Tuning a nanobody against bacterial YbeY

The surface this nanobody covers on YbeY, a bacterial ribonuclease involved in rRNA maturation, runs from an exposed strand near the N-terminus, across a partly hydrophobic sheet, to a helix rich in lysine.

The target sequence: MLNIVSSSRYKINRKLVKTVFSEVLTGYGIPDNAIFNLIFVGKKKMKDISAKYKKENVALPVLSFAYNDRMKNPDSESPFGEIFICYPQAVLLAAERQKKVDIIMTQLIKHGIENILK

The starting nanobody: EVQLVESGGGLVQAGGSLRLFCAASGFTFSNYWMAWLRQAPGKRREWVAMINPSGETYFADSVKDRFTISRDNAKNTVSLQMNSLKPEDTAIYFCAAQPADSGGFRLSNWHWGQGTQVTVSS

Predicted starting complex, target first:
């Protein structure tokens, strides 16, 4: 189950995002009831997150955090993992690579999920 | 030191509206991200809405277009206006806070209130 949290100003293809999420989880054999949070943020917040958790003074395009408590129940207070995407950085990356934002978005989401599952 | 007290919960018919309030004390309110989360019976807490110090708002997809979050820095309050309520909105609603520069979004990094019950009957 993917919980999406975003500002209304960000244009997100939610059908595509949910499809990519489901395909990746299925490929790893993860149950449908596993909870992941996908949170879209701006550059300032992502720079703060990057500095705290990766010691980077830049807004990274994606960061992910696993909640690797195998004893955690699905009814626990914590999700299985959280993925942060810096929406402005995803748009810039799409322009740099001459690709649609949706394509870059799916690549970032897949990367974030796979980092949680490794 | 940090205290968050929710109020405004209750029983409401499906399609109805309700407004929740959170009174904050023990910190510099204007420098904090404020949020609402909820926990339905047998389910984990989920994000509902967030508002940063500059007033920028963020919503879970399940509530976008139905819920509004606002803050009053003069009164140290954050509120959640809930419209077009559905039975699946039934939950305990929690107010949460963290410093704007903390860099954390993990649930354990937030200060929490005691919660207020919202029940939506069909």
């Amino acid at each position: 189950m993917l919980n999406i949290v975003s500002s209304s100003r960000y244009k997100i293809n939610r059908k595509l995002v949910k499809t990519v999420f489901s395909e990746v989880l299925t490929g790893y054999g993860i149950p449908d009831n596993a909870i992941f949070n996908l949170i879209f943020v701006g550059k300032k917040k992502m720079k703060d997150i990057s500095a705290k958790y990766k010691k980077e003074n830049v807004a990274l395009p994606v960061l992910s955090f696993a909640y690797n408590d195998r004893m955690k129940n699905p009814d626990s207070e914590s999700p299985f993992g959280e993925i942060f995407i810096c929406y402005p950085q995803a748009v810039l990356l799409a322009a740099e690579r001459q690709k649609k934002v949706d394509i870059i978005m799916t690549q970032l989401i897949k990367h974030g999920i796979e980092n949680i599952l490794k | 030191e940090v205290q968050l007290v929710e109020s405004g919960g209750g029983l409401v018919q499906a399609g109805g509206s309700l407004r929740l309030f959170c009174a904050a004390s023990g910190f510099t309110f204007s420098n904090y991200w404020m949020a609402w989360l909820r926990q339905a019976p047998g389910k984990r807490r989920e994000w509902v809405a967030m508002i940063n110090p500059s007033g920028e708002t963020y919503f879970a997809d399940s509530v976008k277009d139905r819920f509004t979050i606002s803050r009053d820095n003069a009164k140290n309050t954050v509120s959640l206006q809930m419209n077009s309520l559905k039975p699946e909105d039934t939950a305990i609603y929690f107010c949460a806070a963290q410093p704007a520069d903390s860099g954390g979004f993990r649930l354990s990094n937030w200060h929490w209130g005691q919660g207020t019950q919202v029940t939506v009957s069909s």

Residues are numbered sequentially along each chain, not by an antibody scheme. All structures and outcomes here are computed by a model of the interface, and none is measured.

In the starting complex, the binder's CDR2 and nearby framework lie along the target's N-terminal strand and the loop after it, while CDR3 reaches over the sheet and helix. Each trial mutates the baseline, the best design so far, and its mutations are carried forward only if the variant improves on it.

What happens when the binder's Met50, in CDR2, changes to Ile?

Result: The calculation strongly disfavors it. Met50 only grazes target Val5 and Ile39, yet with Ile the model finds no reliable binding pose. Such light contacts do not explain so large an effect.

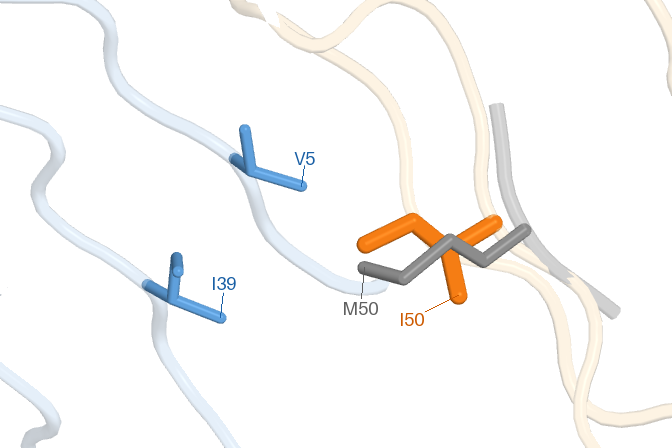
Met50 to Ile near target Val5 and Ile39, with the old side chain gray, the new one orange and target residues blue. In every panel, a dashed line is a polar contact in that particular model; a bond that most other predictions lack is treated as absent in the text.

How does Arg106 to Ile, in CDR3, fare?

Result: This mutation is expected to enhance affinity, and it joins the baseline. Arg106 rested against target Tyr67; Ile keeps that contact and adds Tyr53 and Met71. A compact hydrocarbon side chain plausibly suits these aromatic and nonpolar neighbors.

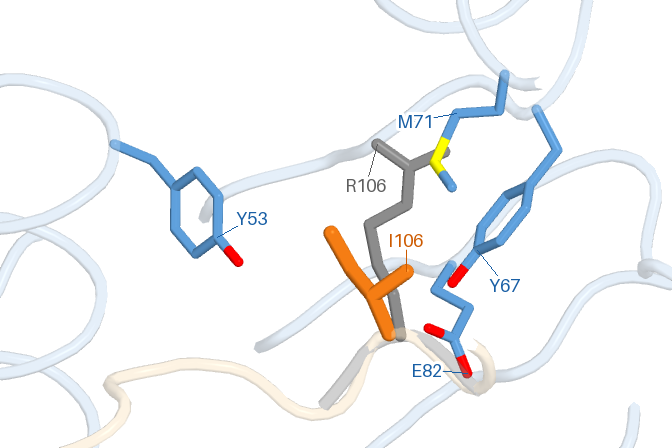
Arg106 to Ile, with target Tyr53, Tyr67, Met71 and Glu82.

What about Met50 to Leu?

Result: The variant is far less likely to bind, by the model. Met50 brushes target Val5 in the baseline, and the Leu variant cannot be placed with confidence. Both Leu and Ile are branched, so the position may need methionine's slender, flexible chain.

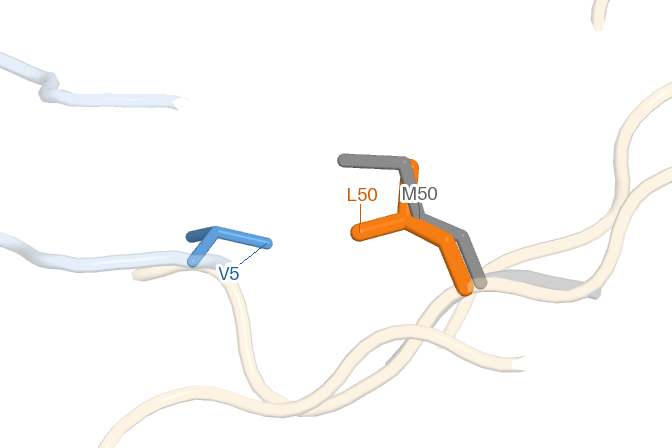
Met50 to Leu, beside target Val5.

What does Ser102 to Leu do in CDR3?

Result: It is expected to reduce affinity. Ser102 lightly touches target Lys45 and Lys52. Leu hydrogen bonds to Lys45 through its backbone, and elsewhere binder Arg45 gains a salt bridge with target Glu77. These apparent gains leave the decline unexplained.

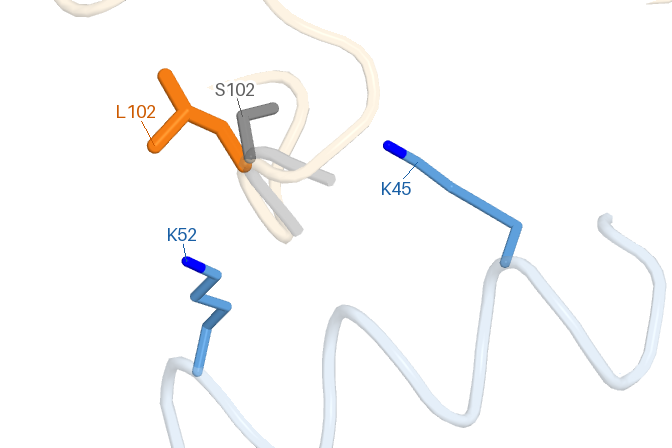
Ser102 to Leu, with target Lys45 and Lys52.

How does CDR2 respond to Tyr58 to Pro?

Result: Predicted affinity falls sharply. Tyr58 lies against target Ser6 and Ser7, whereas the Pro variant has no dependable pose. Proline removes the aromatic ring and constrains the backbone, which could disturb the neighboring hydrogen bond from binder Phe59 to target Ser6.

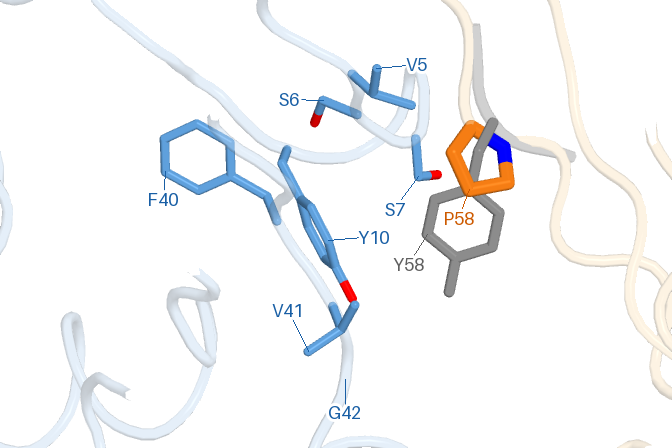
Tyr58 to Pro, laid onto the baseline pose near target Ser6, Ser7 and Tyr10.

Next door, what is the effect of Phe59 to Tyr?

Result: Expected affinity is essentially unchanged, and Phe stays. Both residues make the same backbone-to-backbone hydrogen bond with target Ser6, an interaction that has no need of the added hydroxyl.

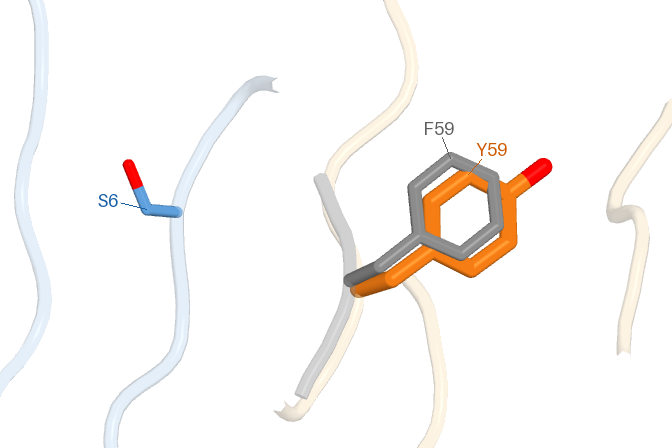
Phe59 to Tyr, beside target Ser6.

What if Phe59 to Asp is combined with Gly104 to Val in CDR3?

Result: The pair is heavily disfavored by the calculation. In the baseline, Phe59 bonds to the backbone of target Ser6, and Gly104 skims target Lys45, Ile49 and Tyr53. The variant yields no convincing complex. Burying a charge or crowding the helix could be responsible, but neither mutation can be singled out.

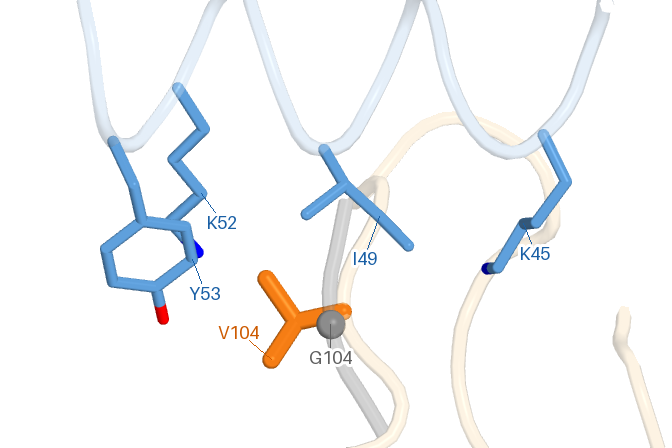
Gly104 to Val, with target Lys45, Ile49, Lys52 and Tyr53.

How do Tyr58 to Glu and, in CDR3, Ala100 to Gly perform together?

Result: By the model, binding becomes much less likely. Tyr58 had covered target Ser6 and Ser7, and Ala100 had made faint contact with Lys45 and Asp48; now the pose is uncertain. Loss of the ring is a plausible cause, though a more flexible CDR3 may also contribute.

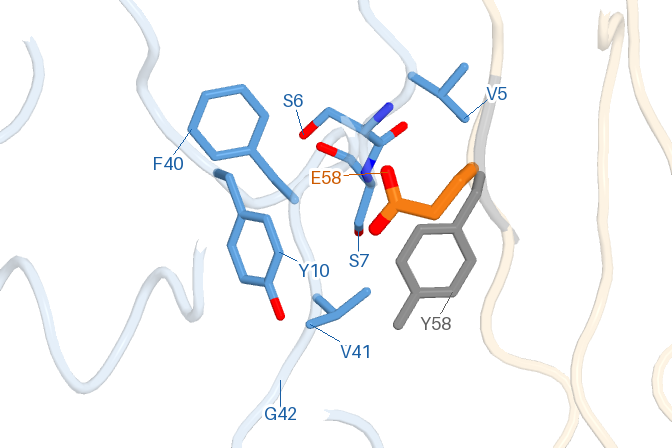
Tyr58 to Glu, laid onto the baseline pose near target Ser6, Ser7 and Tyr10.

What follows from Glu56 to Arg in CDR2?

Result: The mutation is expected to reduce affinity greatly. Glu56 forms a salt bridge with target Arg9, and the Arg variant has no reliable placement. Replacing an attraction with a pairing of positive charges is the likely reason.

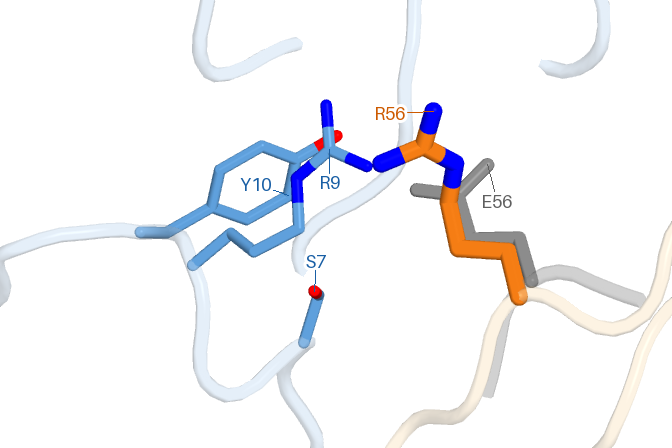
Glu56 to Arg, with target Ser7, Arg9 and Tyr10.

And Ser102 to Arg?

Result: The calculation disfavors it by a wide margin. Serine sat just within reach of target Lys45 and Lys52, while arginine leaves the model without a trustworthy pose. Taken with Leu, this suggests that bulk is unwelcome here, and positive charge beside the lysines more so.

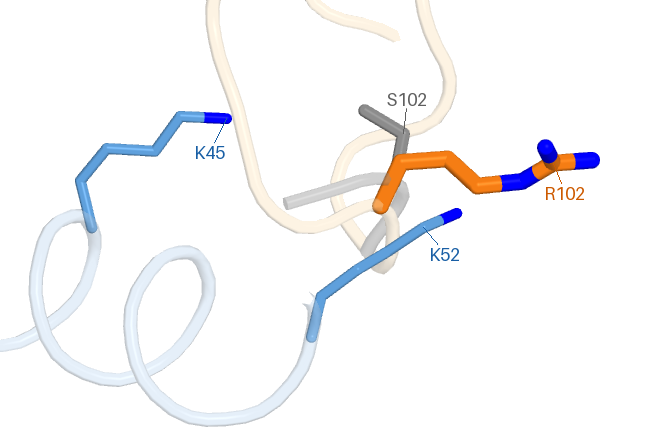
Ser102 to Arg, with target Lys45 and Lys52.

What difference does Glu56 to Asp make?

Result: This variant is much less likely to bind, by the model. The baseline has its salt bridge to target Arg9, but Asp gives no credible pose despite keeping the charge. Asp is one methylene shorter than Glu, so reach appears to matter as well.

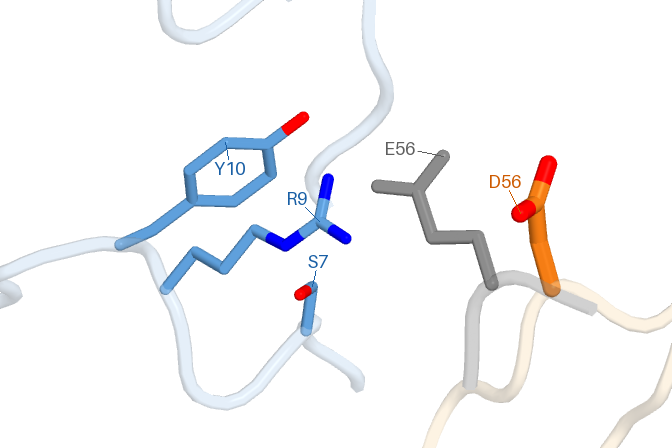
Glu56 to Asp, with target Ser7, Arg9 and Tyr10.

How does Gln98 to Tyr, near the start of CDR3, turn out?

Result: A large loss of affinity is predicted. Gln98 makes only glancing contact with target Lys45, and the Tyr variant cannot be positioned reliably. A rigid ring may not fit at the base of the loop, although the contacts alone do not show that.

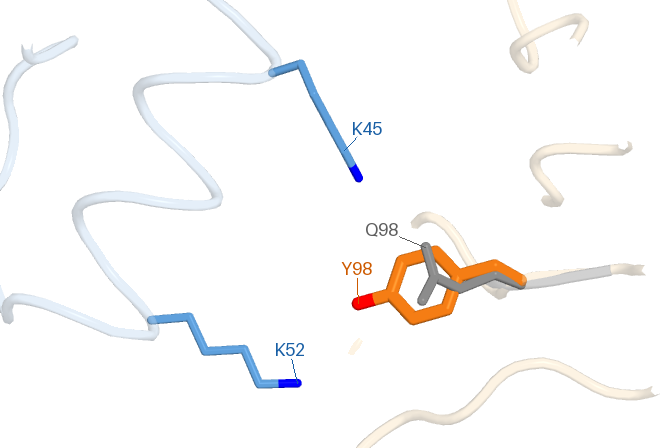
Gln98 to Tyr, laid onto the baseline pose near target Lys45 and Lys52.

Further along CDR3, what comes of Phe105 to Ile?

Result: The calculation favors it, and Ile105 enters the baseline. Phe sat against target Ile39, Lys45 and Phe84. Ile retains Phe84 and trades the others for Tyr53 and Phe65. The smaller, still hydrophobic side chain seems to nestle better among the target's aromatic rings.

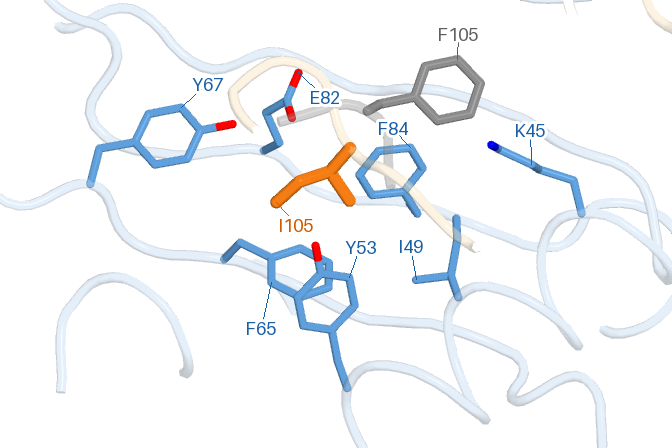
Phe105 to Ile, with target residues including Lys45, Tyr53, Phe65 and Phe84.

What happens with Gly103 to Trp in the same loop?

Result: Modelled binding becomes far less likely. Gly103 skirts the target helix at Lys45, Asp48, Ile49, Lys52 and Tyr53, and with Trp no well-defined complex emerges. The loop probably passes too close to the helix to fit a large side chain here.

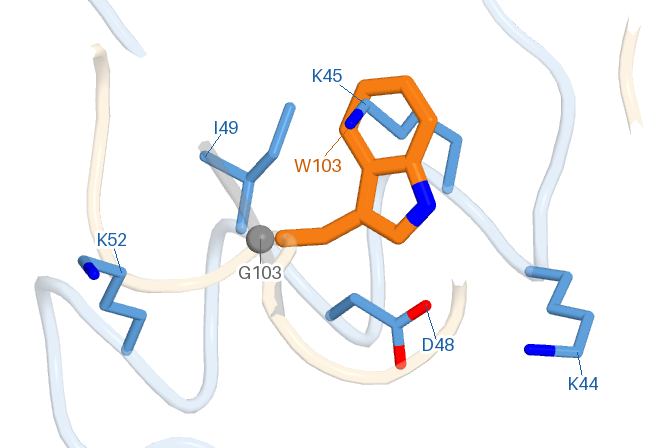
Gly103 to Trp, laid onto the baseline pose near target Lys45, Asp48, Ile49 and Lys52.

Back in CDR2, how does Tyr58 to Ile compare?

Result: It is strongly disfavored by the calculation. Where Tyr lay against target Ser6 and Ser7, Ile leaves the binder's placement unresolved. Hydrophobicity alone appears insufficient, and a flat ring may match this stretch of the target better than a branched chain.

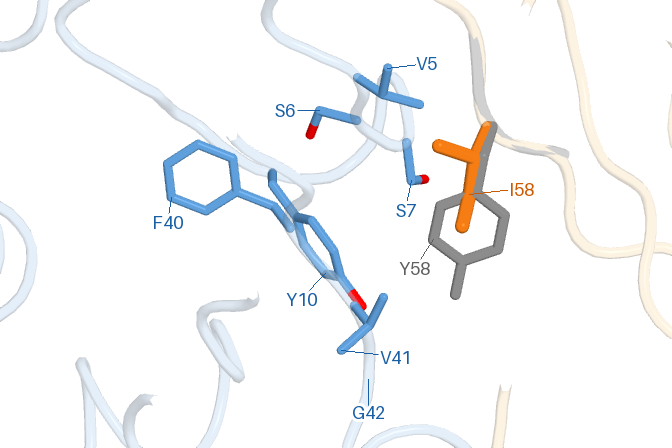
Tyr58 to Ile, laid onto the baseline pose near target Ser6, Ser7 and Tyr10.

What do Ile106 to Arg and Asn109 to Asp, both in CDR3, do together?

Result: They are expected to enhance affinity, and both pass into the baseline. Ile106 had contacted target Tyr67 and Glu82, with a backbone hydrogen bond to the latter; the restored Arg merely brushes Tyr53 and Ala66. Binder position 109 switches its hydrogen bond from target Lys52 to Tyr53, and binder Trp47 loses its packing against target Val5.

An acidic residue near the lysine-rich helix may outweigh the lost contacts. Because the mutations arrive together, however, the gain belongs to the pair.

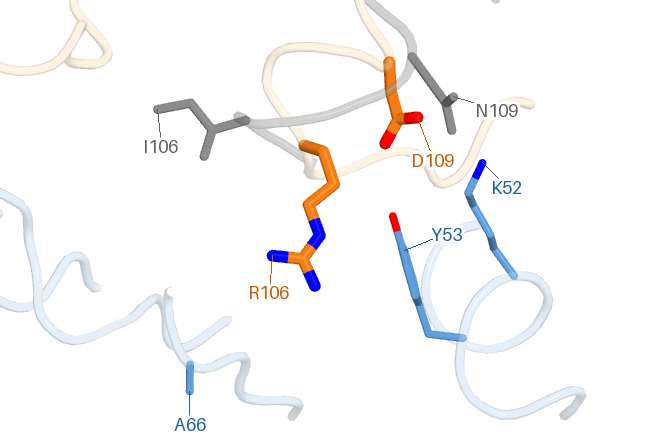
Ile106 to Arg and Asn109 to Asp, with the old binder laid onto the new pose near target Lys52, Tyr53 and Ala66.

How about Gly104 to Asn with Arg106 to Lys?

Result: The model rates this variant less likely to bind. Gly104 lightly touched target Lys45, Lys52 and Tyr53, and Asn now hydrogen bonds to Lys52. Lys106 keeps a faint contact with target Tyr53 but not Ala66, and binder Trp47 again meets target Val5. The contacts offer no clear reason for the decline.

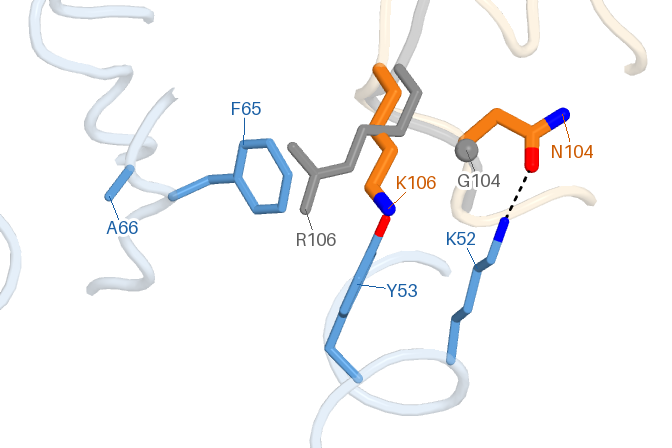
Gly104 to Asn and Arg106 to Lys, with target Lys52, Tyr53, Phe65 and Ala66.

What is the outcome of Phe59 to His?

Result: The calculation has no real preference, so the baseline keeps Phe. His preserves the main-chain hydrogen bond with target Ser6, as Tyr did, which suggests that the kind of ring matters little.

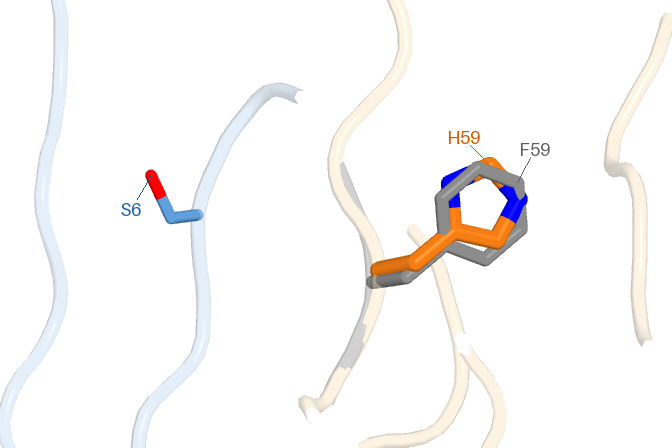
Phe59 to His, beside target Ser6.

What does pairing Tyr58 to Gln with Gly104 to Gln bring?

Result: The combination is expected to reduce affinity substantially. Gln58 still contacts target Ser6 and hydrogen bonds to the backbone of Phe40, but no longer packs against Ser7. Gln104 grazes the same helix residues as glycine did. The pose shifts, costing binder Gln98 its hydrogen bond to target Lys45 and binder Ile105 its packing with target Tyr53. Either mutation might drive that displacement.

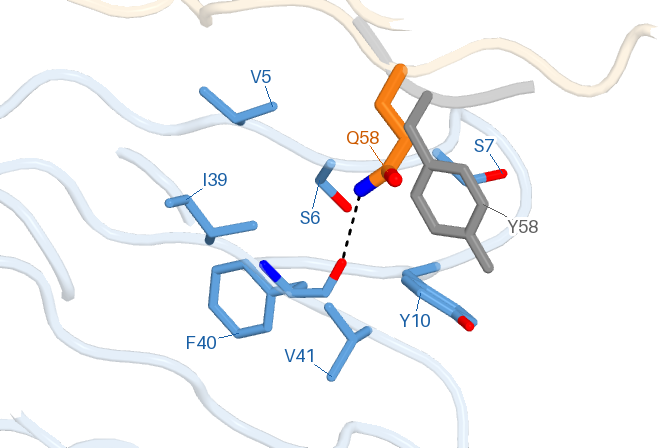
Tyr58 to Gln, with target residues including Ser6, Ser7 and Phe40.

The best design overall differs from the start by Phe105 to Ile and Asn109 to Asp, position 106 having returned to Arg. By the model it is far more likely to bind than the starting nanobody, and its interface is predicted with confidence.

Its sequence: EVQLVESGGGLVQAGGSLRLFCAASGFTFSNYWMAWLRQAPGKRREWVAMINPSGETYFADSVKDRFTISRDNAKNTVSLQMNSLKPEDTAIYFCAAQPADSGGIRLSDWHWGQGTQVTVSS

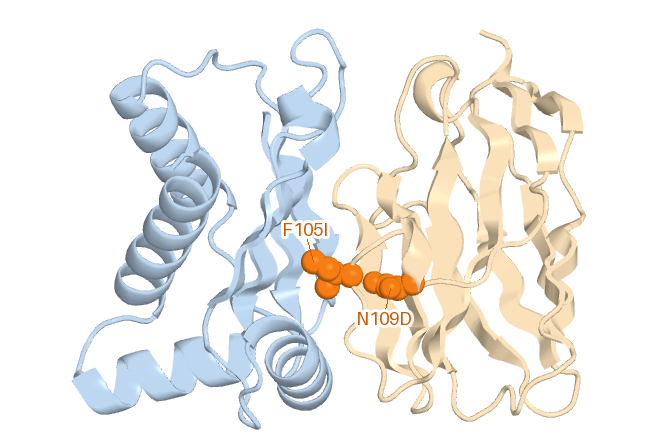
The final complex, with the target pale blue, the binder pale orange and the changed side chains, Ile105 and Asp109, as orange spheres.

Along YbeY's N-terminal strand, the predictions favor a binder that pairs backbone with backbone: binder Phe59 with target Ser6, and binder Asp61 with target Ile4. Position 59 accepts Phe, Tyr or His about equally. Its neighbors are choosier, with Tyr preferred at 58 against target Ser6 and Ser7, Glu at 56 to reach target Arg9, and Met at 50. Binder Asp61 also forms a salt bridge with target Arg14, while binder Trp33, Arg44 and Trp47 meet target Lys45, Ser78 and Glu82 respectively, though no trial varies these positions.

Over the sheet and helix, the calculation favors a compact hydrophobic residue at binder position 105, where Ile sits among target Ile49, Tyr53, Phe65 and Phe84. Polar contacts surround it: binder Gln98 and the Ser102 backbone bond to target Lys45, and binder Asp109, favored together with Arg106, bonds to target Tyr53.

The predictions argue against positive charge at binder positions 56 and 102, branched replacements for Met50, removal of the Tyr58 ring, and extra bulk at 98, 102 or 103. Gly104 also looks worth keeping, although it changes only alongside other mutations. Residues that hardly touch this target can still be among the least tolerant of change in the model.